A tyrosine on one of the target's strands sits where two heavy-chain loops of the starting antibody meet. The target is the DUF7264 domain-containing protein from Tsukamurella, possibly just one domain of it, and the binder is an antibody Fv. Every structure and binding outcome here is computed rather than measured.

Target: MSSPLGGGATLLTHRPVKAVIEVYPGQDMEFFLEVPAGGDPWPAGTSAELRFYASAADDAAVLATVMLEVPATGEHIYGRMESADLANLPDRAVFAVYASLPTAPTTDYLIVTGVTKPGKRG

Starting design: VH: QVQLVESGGGVVQPGRSLRLSCAASGFTFSKHWMHWVRQAPGKGLEWVAVIIHVFNGKSYIESVKGRFTISRDNSKNTLYLQMNSLRVEDTAVYYCALDRNKIFPSMSNWGQGTLVTVSS VL: DVVMTQSPLSLAVTLGQPASISCRSTQSLELFEGVTALNWFQQRPGQSPRRLIYKVSERDSGVPDRFSGSESGTDFTLKISRVEAEDVGLYYCMQGVTLLPTFGQGTKVEIK

Here is the predicted structure of the unmutated complex.
């Protein structure tokens, strides 16, 4: 299950896009952030990471870290999380996606923030 | 107990360099965001730079880009600000600050500051 | 850039009376549902700043309950219900919605 994400070109600002990750028990999740058609790709050498936290409070525990893949072409940011690891997340865990661009000096972005929610079943 | 102690301030001529240090204790240094914030005499607070726990990523206010470098040494629990090509308008008290929140800048704890005076 | 504008810039208050400081942002400070990145700081005379409140209304440990924060859209308010002598100083709001945080101009609180 990929995460919903908006506007690739605006992800090069210092302002994160807000998002929600729906988690379904027993299902793996793919996190996939595509650059929209006509948008600027991520510069070669960009690094990215997805982190989950217990809450947005001070000292909140880091629950999981997913190193994200950014191909040299910069066309997307991708990561995958196994269902067993997702099962360790509470409802409404906070997540953030960080990107580090290889400029001089290095420019960093907090590009996505949001919460997890349990997937709905009728 | 979180403690942040800045040092390295002083009086320098324009064009010279200074390196500020912030000795930190009471928290897991490598897992937190750290900031430099400055305050010119009689003026308000101005954020200068941050180093984040992911990638040792860095961000700077535009007026210092290319002149200042934020860095840290996790083995010494010390944050640094290398200030090159100093200008009179860089005169300020420089504070280091800690983010205990890893999601957004909130500057939960501050040091006592070190004065940098740039004058000819 | 996200610009934070405080008013008033100077406030003289009688001991024991309430004080209210406003901060306005040029953009929404909501990171995501339930989390708005607005912080308030106090700087007493001759001292470094200390954080009073984060996430609009969450008081730090050791901050008296006479301090409270609220929001309405992009307008934010710090209230002191009963001003005490130790509350003299400068107060700043700060947005943390970006990795380029910005402060308001500051509000000087004095006892008249």
């Amino acid at each position: 299950m990929s995460s919903p994400l908006g506007g690739g070109a605006t992800l090069l600002t210092h302002r994160p896009v807000k998002a929600v990750i729906e988690v379904y028990p027993g299902q793996d999740m793919e996190f996939f952030l595509e650059v929209p058609a006509g948008g600027d790709p991520w510069p070669a050498g960009t690094s990215a990471e997805l982190r989950f936290y217990a809450s947005a409070a001070d000292d909140a525990a880091v629950l999981a870290t997913v190193m994200l893949e950014v191909p040299a072409t910069g066309e997307h940011i991708y990561g995958r999380m196994e269902s067993a690891d997702l099962a360790n997340l509470p409802d409404r865990a906070v997540f953030a996606v960080y990107a580090s661009l290889p400029t001089a000096p290095t420019t960093d972005y907090l590009i996505v923030t949001g919460v997890t929610k349990p997937g709905k079943r009728g | 107990q979180v403690q942040l102690v800045e040092s390295g301030g002083g009086v320098v001529q324009p064009g010279r360099s200074l390196r500020l240090s912030c000795a930190a204790s009471g928290f897991t240094f490598s897992k937190h965001w750290m900031h430099w914030v400055r305050q010119a005499p009689g003026k308000g607070l101005e954020w200068v730079a941050v180093i984040i726990h992911v990638f040792n990523g860095k961000s700077y206010i535009e007026s210092v880009k290319g002149r200042f470098t934020i860095s840290r040494d996790n083995s010494k629990n010390t944050l640094y600000l290398q200030m090159n090509s100093l200008r009179v308008e860089d005169t300020a008290v420089y504070y280091c600050a800690l983010d205990r929140n890893k999601i957004f800048p909130s500057m939960s704890n501050w040091g006592q500051g070190t004065l940098v005076t740039v004058s000819s | 850039d996200v610009v934070m504008t405080q008013s008033p810039l100077s406030l003289a208050v009688t001991l024991g009376q309430p004080a209210s400081i406003s901060c306005r942002s040029t953009q929404s400070l909501e990171l995501f549902e339930g989390v708005t990145a607005l912080n308030w700081f106090q700087q007493r005379p001759g001292q470094s700043p200390r954080r009073l409140i984060y996430k609009v209304s969450e008081r730090d440990s050791g901050v008296p309950d006479r301090f409270s924060g609220s929001e309405s859209g992009t307008d934010f308010t710090l209230k002191i219900s009963r001003v005490e002598a130790e509350d003299v100083g400068l107060y700043y709001c700060m947005q943390g919605v970006t990795l380029l945080p910005t402060f308001g101009q500051g509000t000087k609180v004095e006892i008249k």

H: and L: mark the binder's heavy and light chains, and unprefixed residues belong to the target. Numbering is sequential along each chain. Each variant is built on the current lead and compared with it.

Q: H:N56 in CDR-H2 has no stable contact, and L:S28 in CDR-L1 hydrogen-bonds to R15 through its backbone. Is H:N56→D/L:S28→L predicted to harm or help the complex?

A: Help, and both substitutions carry forward. H:D56 still has no stable partner and L:L28 keeps the backbone bond, so the contacts do not explain the gain.

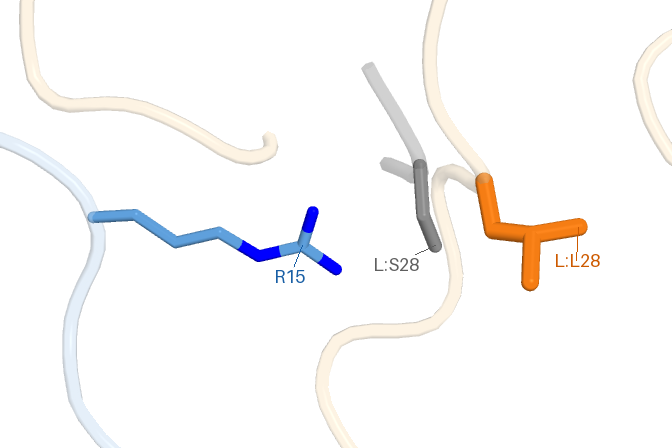
L:S28→L beside R15, with the old side chain gray, the new one orange and the target blue. Here and below, any dashes link polar atoms that lie close in one sampled model; the text goes by what most predictions agree on, which may be fewer bonds.

Q: H:D99 in CDR-H3 does not steadily touch the target. Would you keep the H:D99→N variant or drop it?

A: Keep it as the new lead; predicted binding improves. H:N99 makes no stable contact either, but H:N101 gains a hydrogen bond to D58, while H:H53 loses one to R51. Removing a negative charge may suit a loop that faces the acidic D58 and D59.

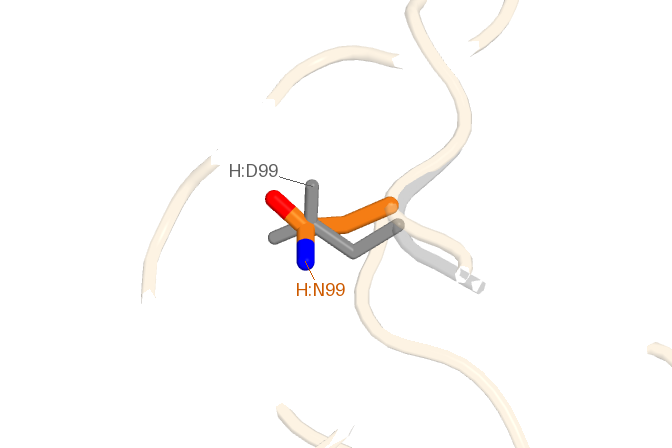
H:D99→N, with no target residue close enough to draw.

Q: H:F55 in CDR-H2 covers S47, A48, E49, Y98, A99 and S100, and L:T98 in CDR-L3 rests on H14 and R15. Should I expect H:F55→G/L:T98→G to leave binding intact or change it?

A: Change it, for the worse in the model. H:G55 only grazes S100, and L:G98 only grazes H14 and P16. Lost packing is the likely cost, though either site could be responsible.

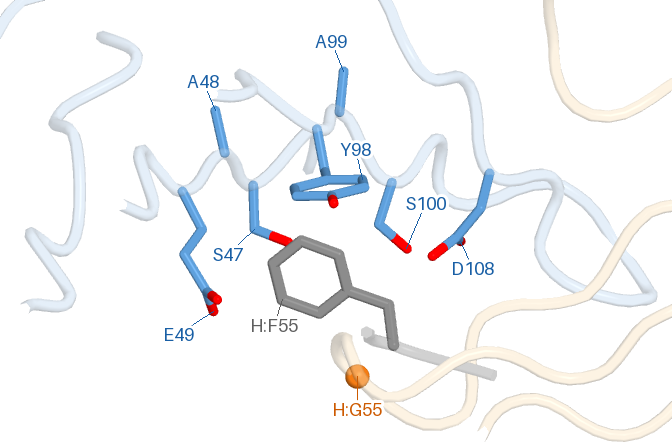
H:F55→G beside S47, A48, E49, Y98, A99 and S100.

Q: In CDR-L3, L:V97 leans on R15, and L:T98 on H14 and R15. Is L:V97→Q/L:T98→N harmful or helpful?

A: Harmful, by prediction. L:N98 lies against H14 and bonds to its backbone, but L:Q97 merely brushes R15 and P16. The new bond apparently cannot repay the looser fit around R15.

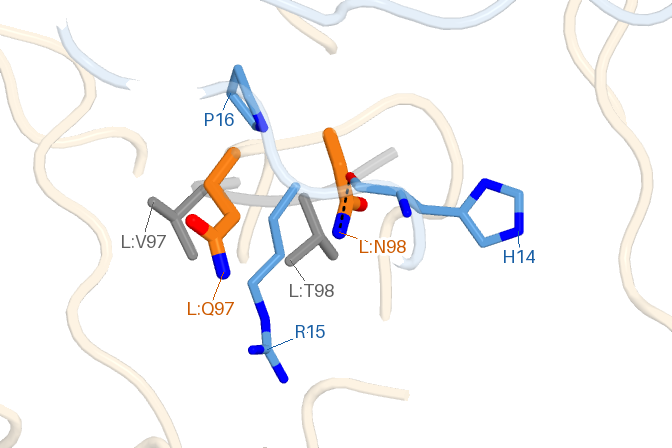
L:V97→Q/L:T98→N beside H14, R15 and P16.

Q: H:F55 spans the strands around E49 and A99, and L:L31 in CDR-L1 rests on P16. Would you keep H:F55→H/L:L31→I or drop it?

A: Drop it; predicted binding suffers badly. H:H55 trades broad packing for a hydrogen bond to E49, L:I31 hardly reaches K18 and T113, and H:I52 leaves Y98. A smaller, polar ring may cover this patch poorly.

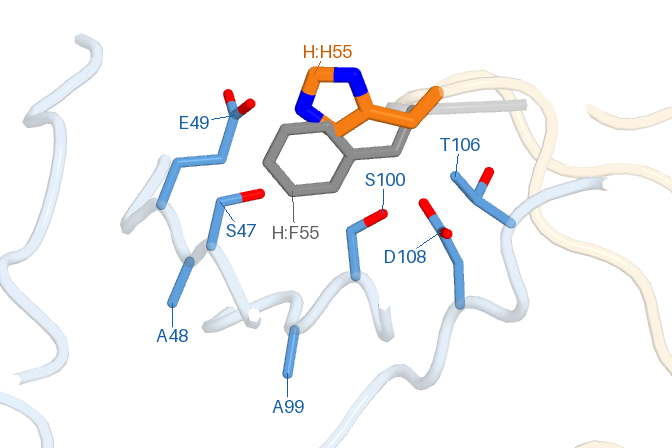
H:F55→H near S47, A48, E49, A99 and S100.

Q: H:D56 grazes D108. H:R100 in CDR-H3 lies against D58 and D59, holding D59 by a salt bridge and a backbone bond. Should I expect H:D56→H/H:R100→Y to change binding?

A: Yes, much for the worse in the model, which cannot place the binder reliably. Tyrosine cannot supply the salt bridge, a plausible cause, though H:H56 may contribute.

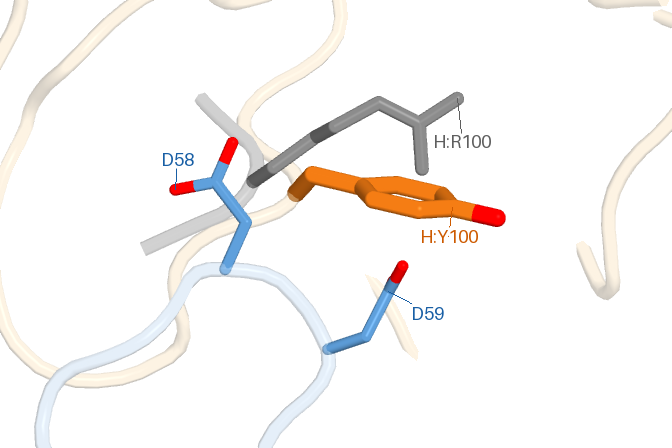
H:R100→Y beside D58 and D59.

Q: L:F32 in CDR-L1 covers V94, T113, G114 and V115, and L:L100 in CDR-L3 touches H14. Is L:F32→T/L:L100→S harmful or helpful?

A: It is predicted to be harmful. L:T32 retains T113 and G114 but misses both valines, and L:S100 has no stable contact. Shrinking both hydrophobic side chains probably buries less surface.

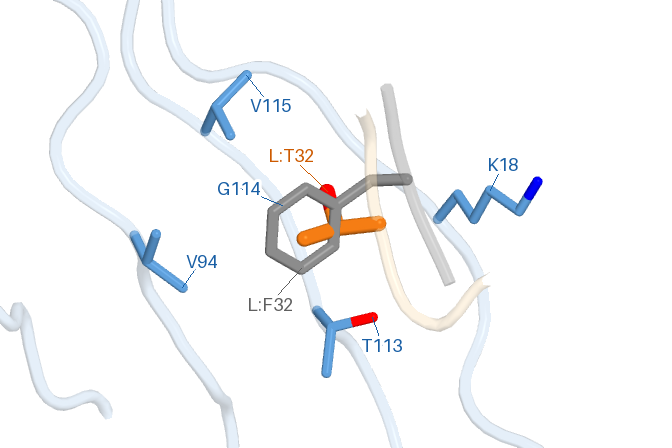
L:F32→T near K18, V94, T113, G114 and V115.

Q: H:N101 in CDR-H3 hydrogen-bonds to D58 and the A56 backbone, and L:V97 leans on R15. Would you keep H:N101→F/L:V97→T or drop it?

A: Drop it; modelled binding falls sharply. H:F101 lies against A56, A57 and D58 without those bonds, and L:T97 only skims R15 and P16. L:Y54 also loses D58, and L:Q27 its bond to R15. The acidic loop seems to prefer polar partners, though both substitutions may matter.

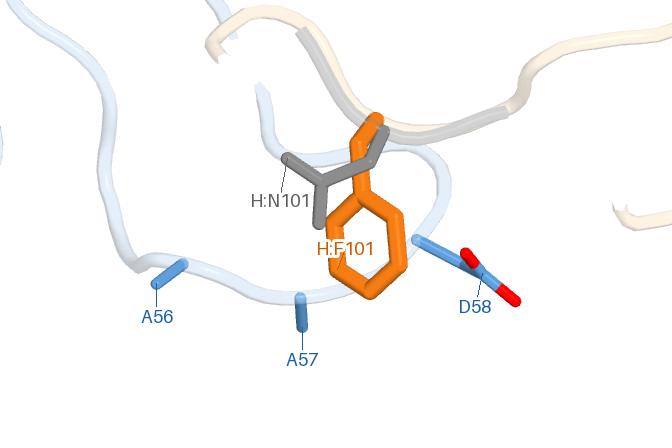
H:N101→F beside A56, A57 and D58.

Q: L:F32 sits on the V94 and V115 patch, while the framework residue L:Y54 touches D58 and bonds to its backbone. Should I expect L:F32→K/L:Y54→A to leave binding intact?

A: No, predicted binding is far worse, with no dependable docked structure. Lysine brings charge to a hydrophobic patch, and alanine lacks the hydroxyl and reach of tyrosine. Either could be the cause.

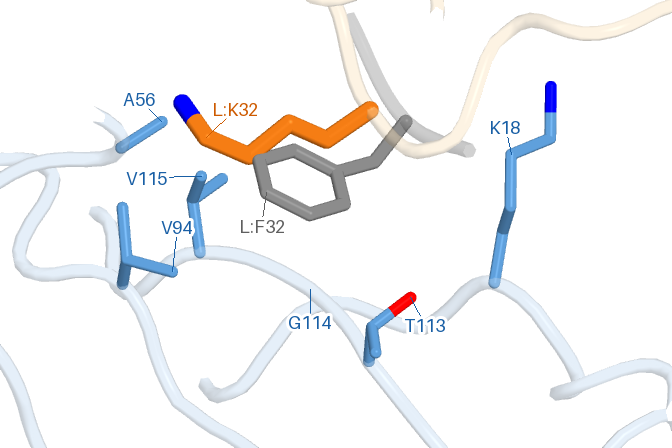
L:F32→K near K18, V94, T113, G114 and V115.

Q: H:G57 in CDR-H2 just brushes D108, and L:L100 touches H14. Is H:G57→S/L:L100→H harmful or helpful?

A: Helpful in the model, so both join the lead. H:S57 bonds to the A99 backbone and meets Y109, and L:H100 rests on T107. H:W33, H:V50 and H:I52 also settle on Y109, while H:F55 gives up Y98 and L:T98 gives up R15. Enclosing Y109 probably drives the gain, but neither substitution can be credited alone.

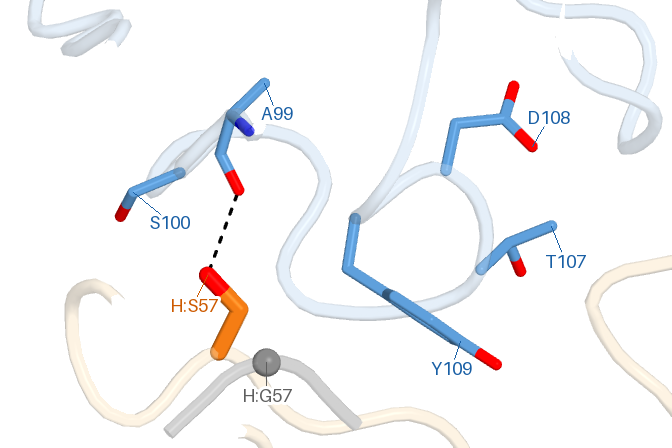
H:G57→S near A99, S100, T107, D108 and Y109.

Q: H:I103 in CDR-H3 nestles against Y53, V94 and T113, and L:L28 bonds to R15 through its backbone. Would you keep H:I103→R/L:L28→Q or drop it?

A: Drop it; predicted binding suffers heavily and the placement becomes unreliable. Both serine and leucine make that backbone bond, so suspicion falls more on the long, charged arginine in a largely nonpolar spot.

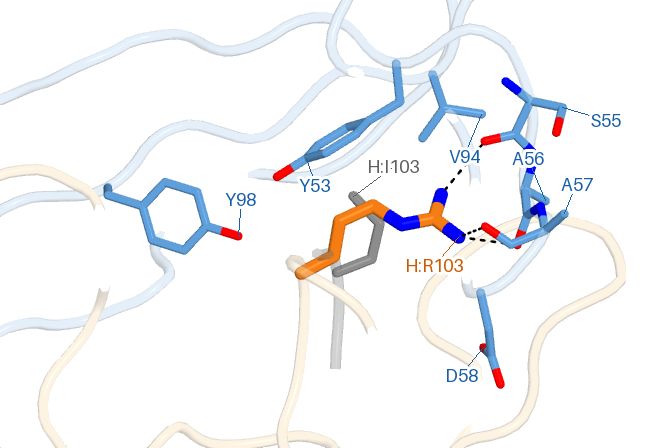
H:I103→R near Y53, A56, D58, V94 and Y98.

Q: H:F55 now covers S47, A48, E49, A99 and S100, and L:L31 rests on P16. Should I expect H:F55→L/L:L31→R to change binding?

A: Yes, the prediction is far worse, and no trustworthy arrangement emerges. Leucine may be a poor stand-in for a flat ring, or arginine may be unwelcome near the basic R15 and K18.

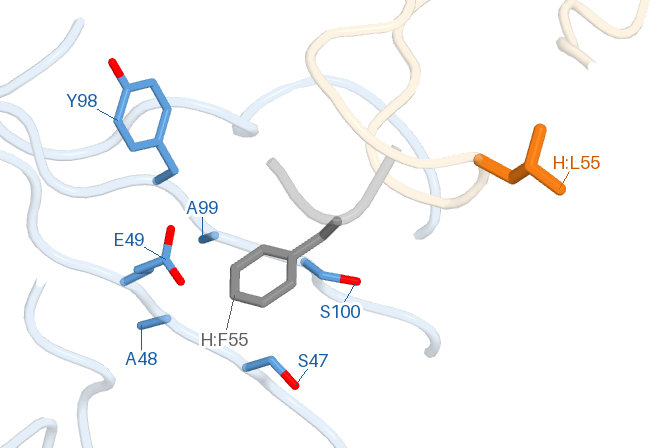
H:F55→L near S47, E49, Y98 and S100, with the variant laid onto the earlier design's pose.

Q: H:K102 in CDR-H3 lies along Y53 and bonds to Y98 through its backbone. Is H:K102→R harmful or helpful?

A: Neither; it is predicted to be roughly neutral, and the lead stays as it is. Arginine keeps both contacts, reaches D59 and bonds to the A60 backbone. Either long, basic side chain seems to serve.

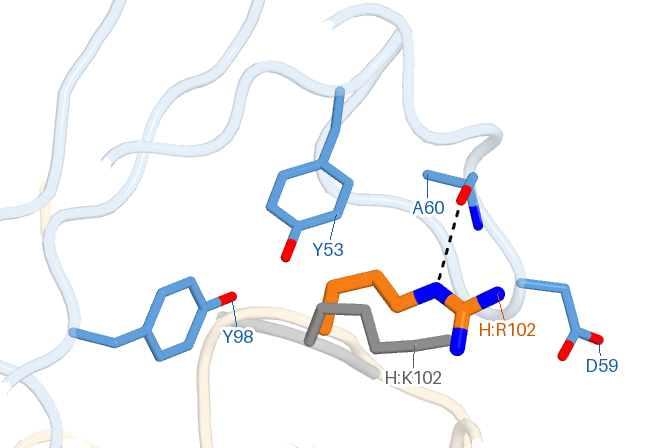
H:K102→R beside Y53, D59, A60 and Y98.

Q: H:I103 touches Y53, V94 and T113. Would you keep H:I103→V or drop it?

A: Either way; predicted binding hardly shifts, and the lead retains isoleucine. Valine holds Y53 and meets A56 in place of V94 and T113. The position appears to tolerate a slightly smaller hydrophobic side chain.

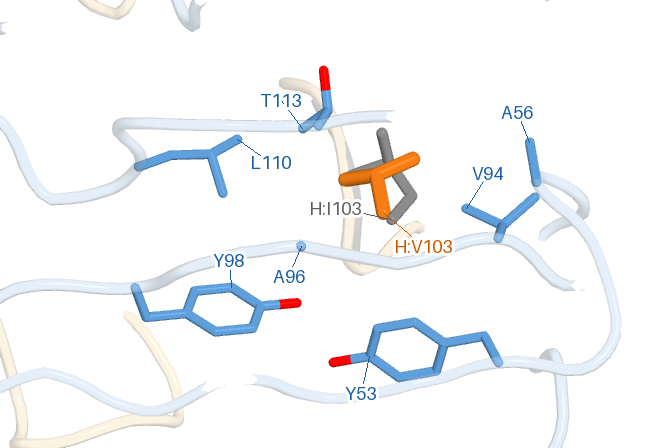
H:I103→V near Y53, A56, V94 and T113.

Q: H:F55 lies across the E49 and A99 patch, and L:V97 leans on R15. Should I expect H:F55→D/L:V97→Y to leave binding intact?

A: No, it is much worse in the model. L:Y97 lies against R15 and P16, but H:D55 has no stable contact, and H:W33, H:V50 and H:I52 all lose Y109. Aspartate may be repelled by E49, although the tyrosine's share is unknown.

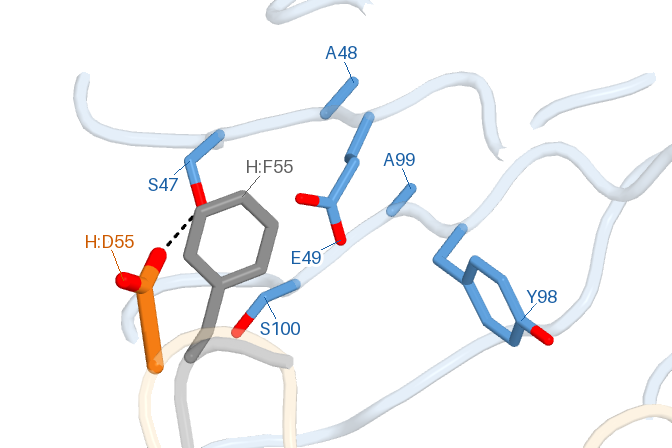
H:F55→D near S47, A48, E49, Y98, A99 and S100.

Q: H:I52 in CDR-H2 touches both Y98 and Y109, and H:S108 in CDR-H3 grazes D58. Is H:I52→Y/H:S108→D harmful or helpful?

A: Very harmful, by prediction, and the model finds no convincing placement. A bulky ring may crowd the two target tyrosines, and the new aspartate may repel D58.

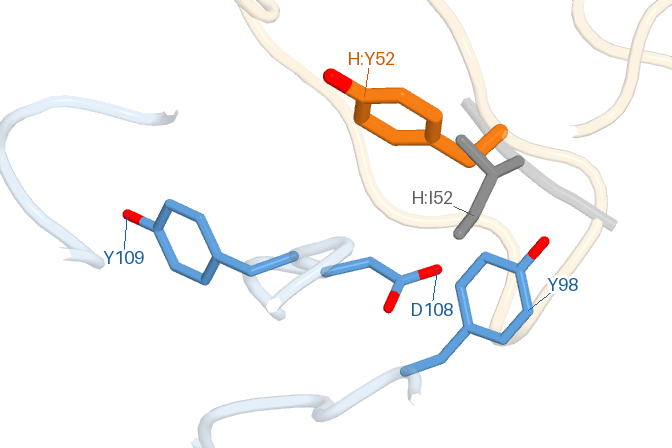
H:I52→Y beside Y98, D108 and Y109.

Q: L:L31 rests on P16. Would you keep L:L31→I on its own or drop it?

A: Either way; predicted binding is about the same, and the lead is unchanged. Isoleucine leaves P16 and only skims K18 and T113. This points to H:F55→H as the main problem in the earlier pairing, although that variant was built on a different lead.

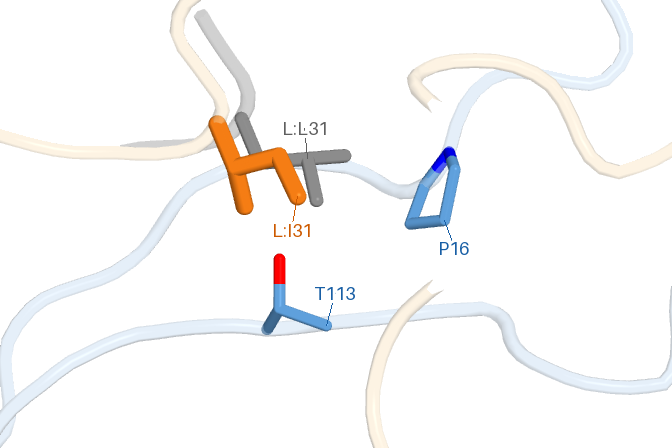
L:L31→I near P16 and T113.

The best design carries H:N56→D/H:G57→S/H:D99→N/L:S28→L/L:L100→H. It is predicted to bind far better than the start, with a confidently modelled interface.

Final design: VH: QVQLVESGGGVVQPGRSLRLSCAASGFTFSKHWMHWVRQAPGKGLEWVAVIIHVFDSKSYIESVKGRFTISRDNSKNTLYLQMNSLRVEDTAVYYCALNRNKIFPSMSNWGQGTLVTVSS VL: DVVMTQSPLSLAVTLGQPASISCRSTQLLELFEGVTALNWFQQRPGQSPRRLIYKVSERDSGVPDRFSGSESGTDFTLKISRVEAEDVGLYYCMQGVTLHPTFGQGTKVEIK

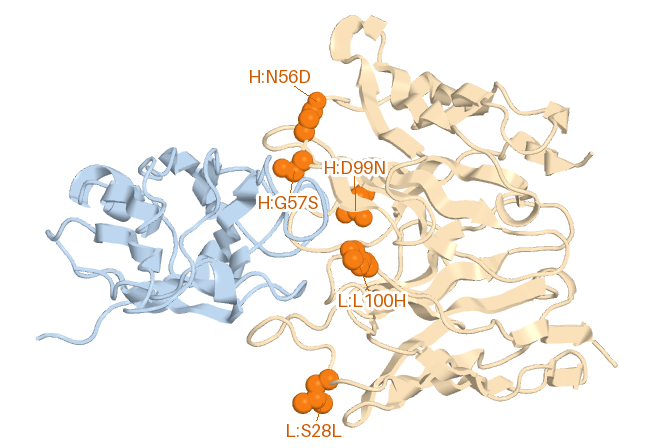
The whole final complex, with the target pale blue, the binder pale orange and the side chains that differ from the start as orange spheres.

The predictions favor hydrophobic cover on the target's strands: phenylalanine at H:55 over the E49 and A99 patch, phenylalanine at L:32 over V94 and V115, and isoleucine or valine at H:103 against Y53. Every variant replacing either phenylalanine is predicted to be worse, though each also carries a second substitution. Around Y109, the models favor H:W33, H:V50, H:I52 and a small hydrogen-bonding serine at H:57, the last tested together with L:H100 against T107.

At the acidic D58 and D59 loop, they favor arginine at H:100, hydrogen bonds from H:N101 and L:Y54, and neutral asparagine over aspartate at H:99. Either lysine or arginine suits H:102. The H14 and R15 loop is held by light-chain backbone bonds and compact packing from L:V97.

The predictions argue against putting charge on the hydrophobic patches, adding acid near E49 or D58, enlarging H:I52, or giving up broad packing for a single hydrogen bond.